# Recognizing a mixed nonpolar and charged surface on an LPS-assembly lipoprotein

A surface that sets hydrophobic side chains beside charged ones poses a double problem: a partner has to cover the nonpolar groups without stranding the charges away from water. The site studied here, on an LPS-assembly lipoprotein from Hyphomonadaceae, was of this kind, with methionine, leucine and valine lying among glutamates and arginines on two helical stretches. Every structure and outcome described below came from computational prediction, and none was measured.

Target sequence, possibly one domain of the protein: MKKFAGLILAASTLGLSACGFTPVYSTASNASEGSIQIAQIDGYSGHVLRRELLMLLRPGLPGVENGTLSVQYEEEVNDFAVLAAGQSARVNVTGSARYELTTSRGILRGTVESNVSSAPGDLAYDDITVRRDASARAAMEAAVLITEQLQLTSEDEGAYRPIRD

Starting design, an 82-residue minibinder: MSKEEKYRKESERLAKRHLRKLEKIKNPYLKLARERYILWKMEENPEFARQVKKLDPKVYRKIIALRYYLSPENFDYYVRRN

A model of the two together, with the target as the first chain:
């Protein structure tokens, strides 16, 4: 009886967690289970980067109870003149991000570099759209790279720097 | 070695690296984001796409299907279903 009731209760709890709450539909990242807060990042690419980080870091990080992530993001856009016959140019964007995660255990720092090319739709007048898409993709890749590094280092006691030093 | 052979070998090495990294990811959001990144690399580099298809046809088909779900409003929805 007691063991049977305990199993039913546990199964109900797991079912409710799996079906009842979907953080995406309820709110933006602020309503997620995440223990990671992310500072605002200026500009269009910064907004894209922050949104992606909020989504990727919603599950949290191993060994981190509370964290505040700040990111400085820069990008370089290079237009490639592909053909002289008026075909669309390819766009390449290199994103450079420096991040700092401040936790109760210390500070994790790192840098990442993203590199994305976009294949334009054959029309020269699509250059603005192609550039914006490549810029957004570079920012989203930077978020992936940051998340990957943080997942590798968040359980490494040696990776943390002292908060006061 | 010709330029074409260097390009093919480099694309194969890159595809193997990305597929191995993908296989190890447990975080479903990160896995989906990595698959999206592979899709973008396939769009940039046709030889990379051929190598991904050759090396792992199942993952290739999944990644191609993701094109429909790559918009921001669909990304979390797709992750929730998987």
């Amino acid at each position: 009886m007691k063991k049977f009731a305990g199993l039913i209760l546990a199964a109900s709890t797991l079912g409710l967690s799996a079906c009842g709450f979907t953080p995406v539909y309820s709110t933006a990242s602020n309503a997620s289970e995440g223990s990671i807060q992310i500072a605002q990042i200026d500009g269009y690419s910064g907004h894209v980067l922050r949104r992606e980080l909020l989504m990727l870091l919603r599950p949290g990080l191993p060994g981190v109870e509370n964290g505040t992530l700040s990111v400085q993001y820069e990008e370089e856009v290079n237009d490639f003149a592909v053909l002289a016959a008026g075909q669309s140019a390819r766009v390449n964007v290199t994103g450079s991000a420096r991040y700092e995660l401040t936790t109760s255990r210390g500070i994790l720092r790192g840098t990442v570099e993203s590199n994305v090319s976009s294949a334009p739709g054959d029309l020269a007048y699509d250059d603005i759209t192609v550039r914006r898409d490549a810029s957004a993709r570079a920012a989203m890749e930077a978020a992936v790279l940051i998340t990957e590094q943080l997942q590798l280092t968040s359980e490494d006691e040696g990776a943390y720097r002292p908060i006061r030093d | 070695m010709s330029k074409e052979e260097k390009y093919r070998k480099e694309s194969e090495r890159l595809a193997k690296r990305h597929l191995r990294k993908l296989e190890k990811i447990k975080n479903p959001y990160l896995k989906l984001a990595r698959e999206r990144y592979i899709l973008w690399k396939m769009e940039e580099n046709p030889e990379f796409a051929r190598q991904v298809k050759k090396l792992d046809p199942k993952v290739y088909r999944k990644i191609i299907a993701l094109r429909y779900y790559l918009s921001p409003e669909n990304f979390d929805y797709y992750v929730r279903r998987n």

In the starting model, the binder's second helix supplied most of the interface. Its Tyr29, Leu30, Tyr37 and Trp40 lay against the target helices, while its Arg34, Arg36 and Glu43 formed salt bridges with target Glu148, Glu52 and Arg137, respectively. A script chose the mutations, all in the binder, and applied each set to the best design so far, called the working design.

## Y29W, W40E and F75D

Binder Tyr29 had rested on target Met55, Leu56 and Pro59, Trp40 on target Arg137 and Met140, and Phe75, in helix 5, on target Met55. Replacing all three was predicted to be very harmful. The mutant could not be placed reliably on the target. Exchanging two aromatic rings for carboxylates beside methionines probably cost hydrophobic contact, although no single mutation could be blamed.

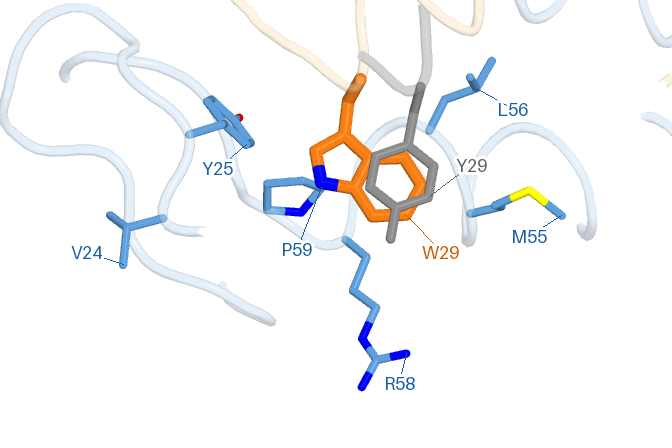
The Y29W site near target Met55, Leu56 and Pro59, with the old side chain in gray, the new one in orange and target residues in blue. Only one of the repeated predictions is pictured each time, with dashes for its possible hydrogen bonds; the text follows the consensus of the predictions, so the two can differ.

## A33E, F75Y and R80G

Binder Ala33, in helix 2, had grazed target Glu52, Leu56 and Val144. In helix 5, Phe75 had touched target Met55, while Arg80 had no lasting partner. This combination was expected to hurt badly, so the starting design stood. No dependable binding geometry emerged. A glutamate at position 33 may have crowded a partly nonpolar space and repelled target Glu52, but it was not tested alone.

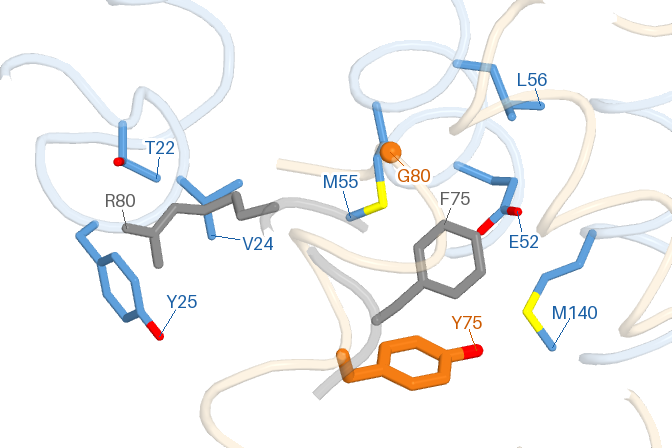
The R80G and F75Y mutations, shown with target residues including Tyr25, Glu52, Met55 and Leu56.

## K21I and K62R

Lys21, in the binder's first helix, had only brushed target Glu148, and Lys62, in helix 4, had made no consistent contact. The pair was predicted to be helpful and entered the working design. Ile21 touched target Glu148 just as lightly, and Arg62 found no partner, so the contacts at these positions did not explain the gain.

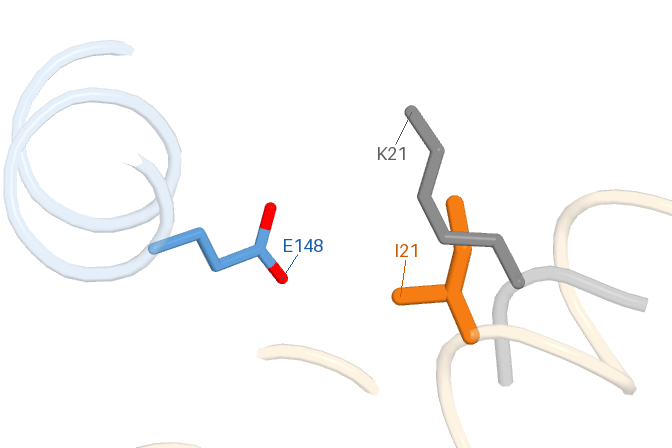
The K21I mutation beside target Glu148.

## Y29H

Near the start of binder helix 2, Tyr29 had covered target Met55, Leu56 and Pro59. Histidine here was expected to hurt and was not kept. His29 only skimmed target Met55 and Leu56, and the binder shifted. Its Leu30 and Phe75 lost their packing against target Val144 and Met55, and its Asp76 lost a salt bridge to target Arg58. The smaller, more polar ring was probably a poorer cover for this hydrophobic patch.

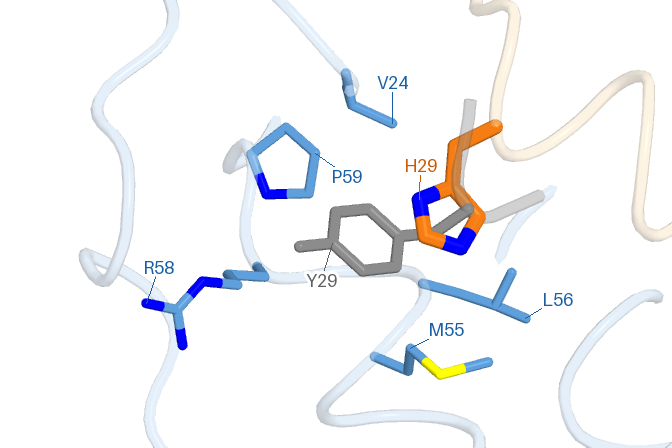
The Y29H mutation with target Val24, Met55, Leu56, Arg58 and Pro59.

## N27Q and E44V

Binder Asn27, in the loop before helix 2, had hydrogen-bonded to the backbone of target Leu56. At the far end of that helix, Glu44 had lain against target Val116 and Ser117 and bonded to the latter's backbone. Together the mutations were predicted to be severely harmful, and the model gave no trustworthy complex. Disturbing hydrogen bonds at both ends of the helix was a plausible cause, though the two effects could not be separated.

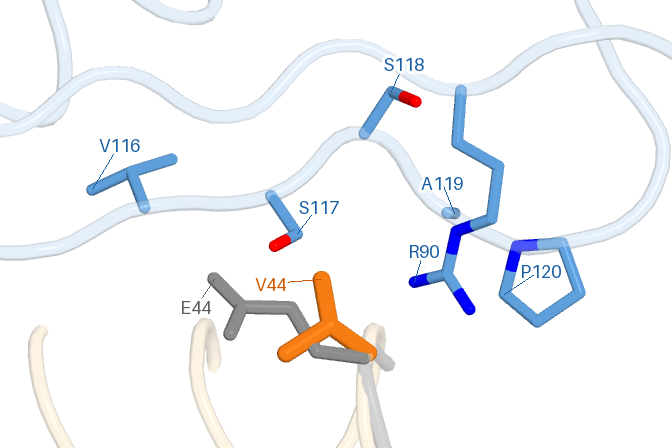
The E44V mutation near target Arg90, Val116 and Ser117.

## R36S

From the middle of binder helix 2, Arg36 had paired with target Glu52 and leaned on target Met140. This single mutation was expected to hurt greatly. It left the binder without a well-defined position, presumably because serine had neither the charge to complement the glutamate nor the length to reach the methionine.

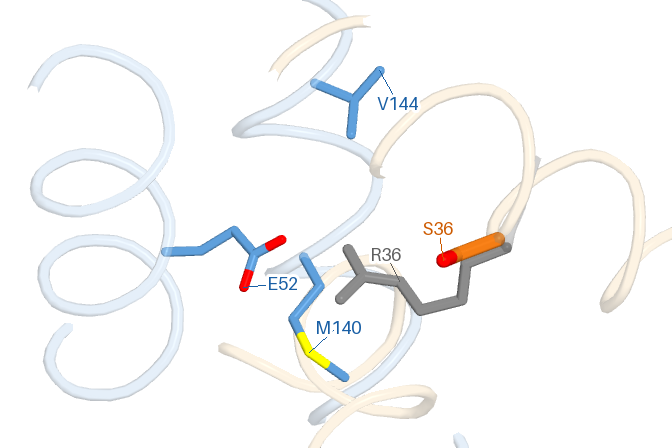
The R36S mutation with target Glu52, Met140 and Val144.

## R34F and K41L

Two other cations on binder helix 2 had met acidic partners. Arg34 had bridged to target Glu148, and Lys41 to target Glu141, with a further hydrogen bond to the backbone of target Asn115. Making both hydrophobic was predicted to be very harmful. No convincing arrangement was found. The likely cost was leaving target carboxylates without countercharges, although the share of each mutation remained unknown.

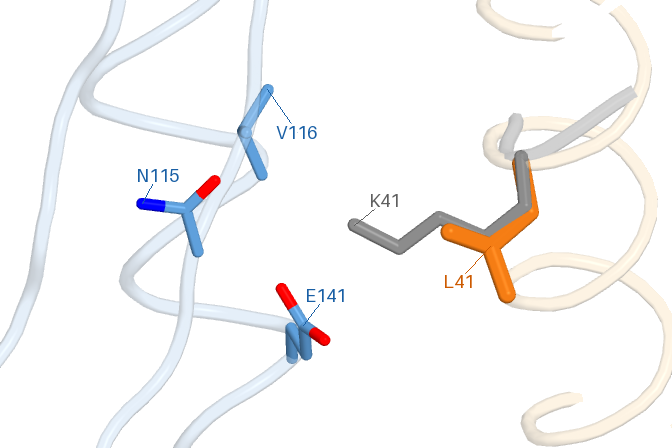
The K41L mutation with target Asn115, Val116 and Glu141.

## N27T

This mutant changed only binder Asn27, the loop residue bonded to the backbone of target Leu56. Threonine was predicted to be harmful, and the working design stayed as it was. Thr27 made just a glancing contact with target Gln151. In the shifted complex, binder Tyr29 bonded to the target's Leu56 backbone and binder Asp76 met target Met55, but binder Leu30 came off target Val144. The short, branched side chain seemed to give up the loop's attachment while offering little in its place.

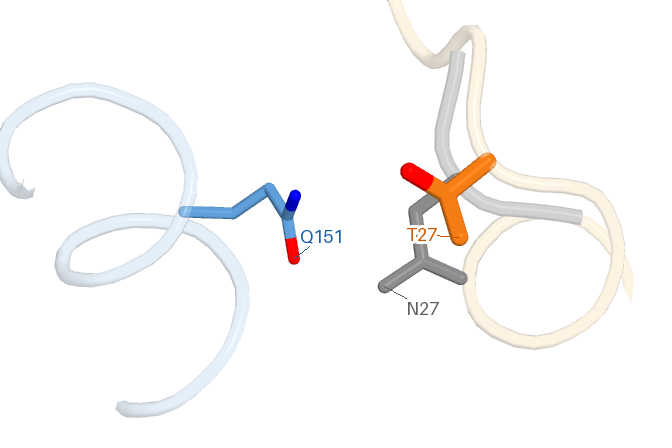
The N27T mutation beside target Gln151.

## N27W, K41H and P72Q

Binder Asn27 had held the backbone of target Leu56, Lys41 had engaged target Asn115 and Glu141, and Pro72, in helix 5, had scarcely reached target Met55. The three mutations were expected to hurt by a wide margin. The resulting complex was too uncertain for its contacts to be read. A bulky indole in the loop, or a shorter and mostly neutral histidine facing target Glu141, could have been responsible.

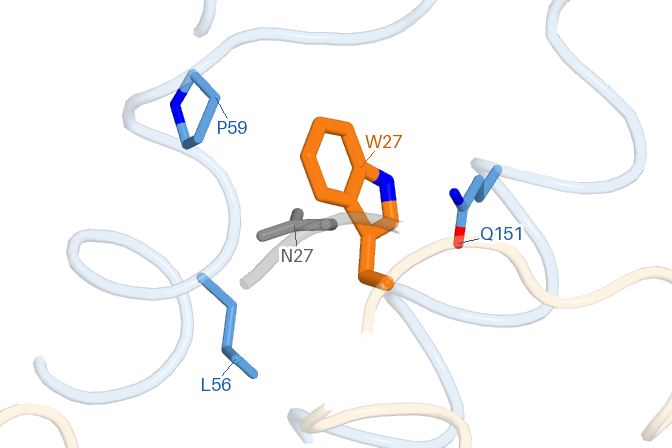
The N27W mutation with target Leu56, Pro59 and Gln151.

## R34K

Binder Arg34, in helix 2, had formed a salt bridge with target Glu148. The exchange for lysine was predicted to be very helpful, and it was carried forward. Lys34 preserved the bridge and also packed against target Val144 and Glu148. As the binder repositioned, its Ile21, Tyr37 and Trp40 gained packing with target Glu148, Leu145 and Glu141, respectively, although Tyr37 gave up a hydrogen bond to target Glu141. Lysine carries the same charge as arginine without the broad guanidinium group, which may have let the helices fit together more closely.

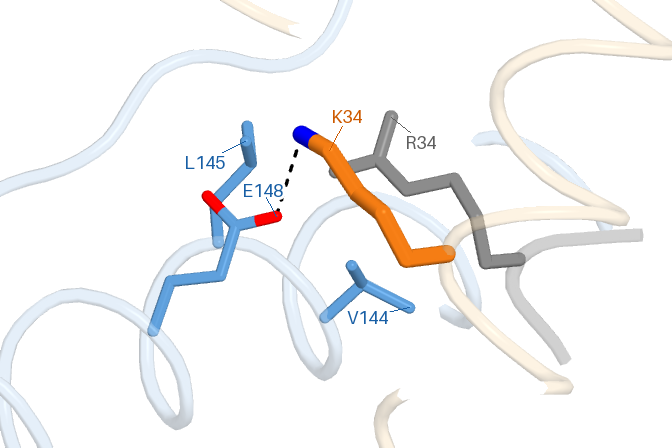
The R34K mutation with target Val144, Leu145 and Glu148.

## L30E

Leu30, early in binder helix 2, had nestled among target Val144, Thr147, Glu148 and Gln151. A glutamate there was expected to hurt severely. The prediction no longer settled on a binding mode. The carboxylate would probably have had to shed water in a partly nonpolar hollow, next to the like charge of target Glu148.

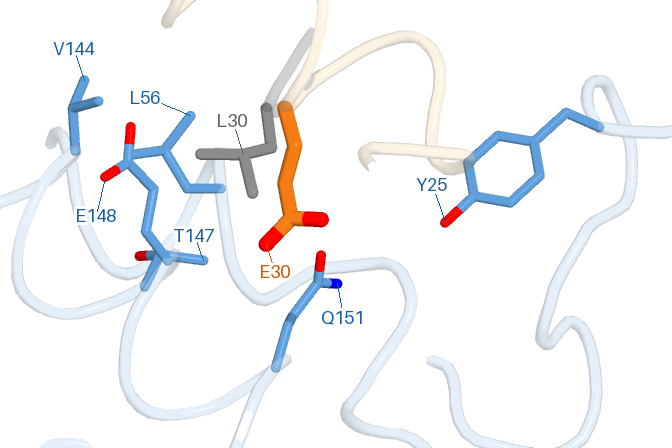
The L30E mutation among target Leu56, Val144, Thr147, Glu148 and Gln151.

## Y7L, N27M and S71N

Binder Asn27 had bonded to the backbone of target Leu56 and rested on target Pro59. Neither Tyr7, in binder helix 1, nor Ser71, in a binder loop, had a regular partner. This mutant was expected to help, and it became the working design. Met27 lay against target Leu61 and Gln151 and hydrogen-bonded to the latter through its own backbone. With a shift of the binder, the backbones of its Lys24 and Lys26 also bonded to target Gln151, and Lys24 reached target Leu152.

A flexible, nonpolar side chain had apparently replaced the loop's old attachment with a more extensive one. Leu7 and Asn71 stayed out of steady contact, which made Met27 the likeliest contributor, though it was not isolated.

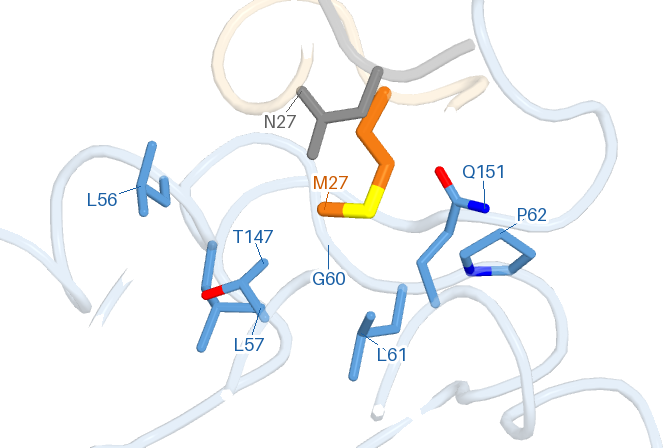
The N27M mutation with target residues including Leu56, Leu61, Pro62 and Gln151.

## L30K, E43M and E44I

Along binder helix 2, Leu30 had sat against target Val144, Thr147 and Glu148, and Glu43 had paired with target Arg137. Binder Glu44 had touched target Val116 and Ser117, close to the like charge of target Glu141. Changing all three was predicted to be highly harmful, and no credible complex remained. Given the result for L30E, a charge at position 30 was a reasonable suspect, but the other mutations may have contributed.

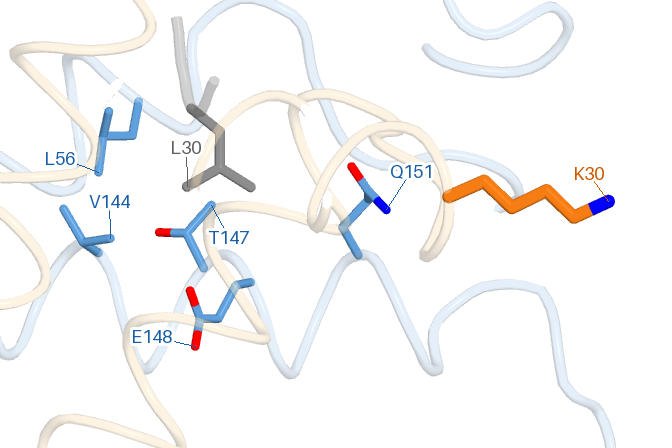
The L30K mutation among target Leu56, Val144, Thr147, Glu148 and Gln151.

## K26Q, E43D and F75L

Binder Lys26 had packed against target Gln151, bonded to it through the backbone, and paired with target Glu155. Binder Glu43 and Phe75 had contacted target Arg137 and Met55, respectively. The set was predicted to be harmless, but it brought no clear gain and was not adopted. Gln26 kept only the backbone bond, Asp43 and Leu75 had no stable contacts, and binder Tyr29 and Leu30 lost their packing with target Pro59 and Val144. These losses did not explain the unchanged outcome, though they suggested that some contacts were dispensable.

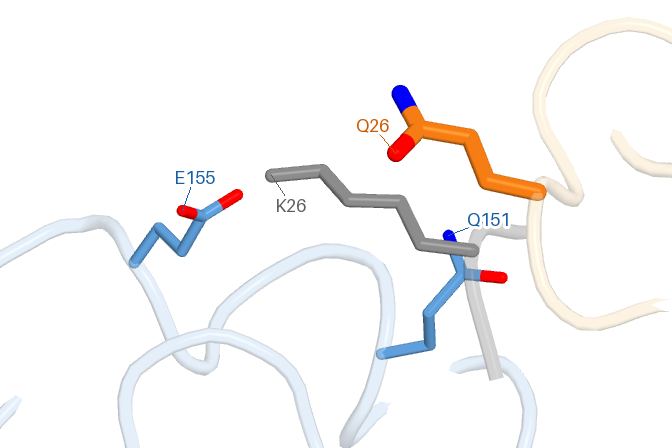
The K26Q mutation with target Gln151 and Glu155.

## Y69L

Tyr69, in binder helix 4, had made no persistent contact with the target. Leucine was expected to make little difference, and the working design kept its tyrosine. Leu69 likewise had no partner, which probably accounted for the tolerance. The salt bridge from binder Lys26 to target Glu155 disappeared, again without evident cost.

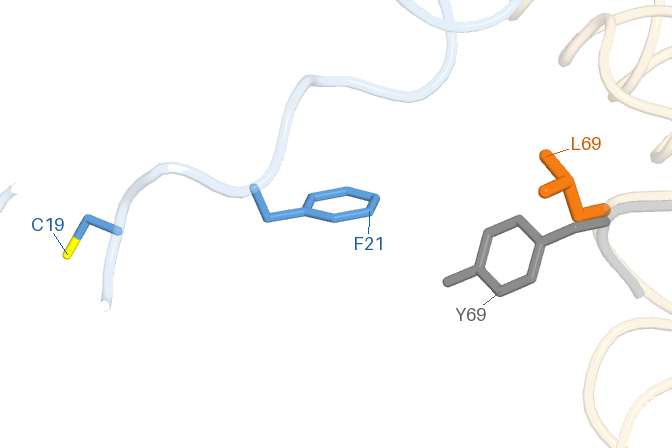
The Y69L mutation shown with target Cys19 and Phe21.

## The resulting design

The best design overall arose from the Y7L, N27M and S71N mutant and also carried K21I, K62R and R34K. Together these mutations were predicted to be very helpful relative to the start, and the interface was modelled with confidence.

Final sequence: MSKEEKLRKESERLAKRHLRILEKIKMPYLKLAKERYILWKMEENPEFARQVKKLDPKVYRRIIALRYYLNPENFDYYVRRN

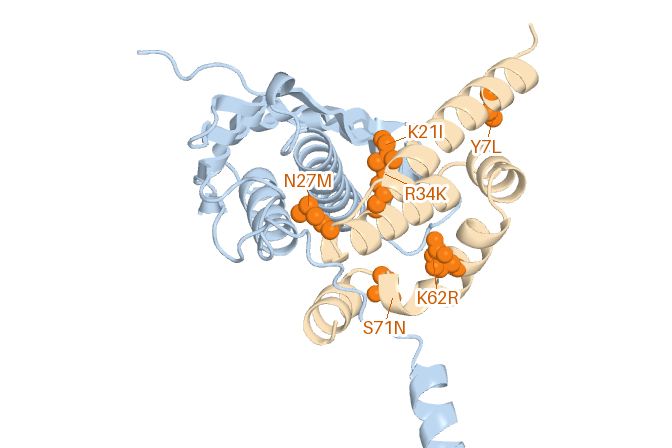
The whole final complex, with the target in pale blue, the binder in pale orange and the side chains that differ from the start as orange spheres.

## What the predictions favored

The predictions favored a binder whose second helix matched both the nonpolar and the charged parts of the site. Single mutations gave the clearest evidence. They supported tyrosine over histidine at position 29, by target Met55, Leu56 and Pro59, and a hydrophobic leucine at 30, against target Val144 and Thr147. They also supported a long cation, arginine, at 36 for target Glu52, and lysine over arginine at 34 for target Glu148.

Less direct evidence favored aromatic rings at binder positions 37 and 40 over the target helix spanning Arg137 to Leu145, and lysine at 41 facing target Glu141 and Asn115. In the preceding loop, the best model had methionine at 27 against target Leu61, with the binder backbone bonded to target Gln151.

The changes to avoid were a charge at binder position 30, a smaller polar ring at 29, threonine at 27 and loss of the long cation at 36. Mutants with acids at 33 or 40, or hydrophobic residues at 34, 41 or 44, also fared badly in prediction, though always alongside other mutations. Binder positions 26, 43, 69 and 75 appeared more forgiving, at least of moderate changes.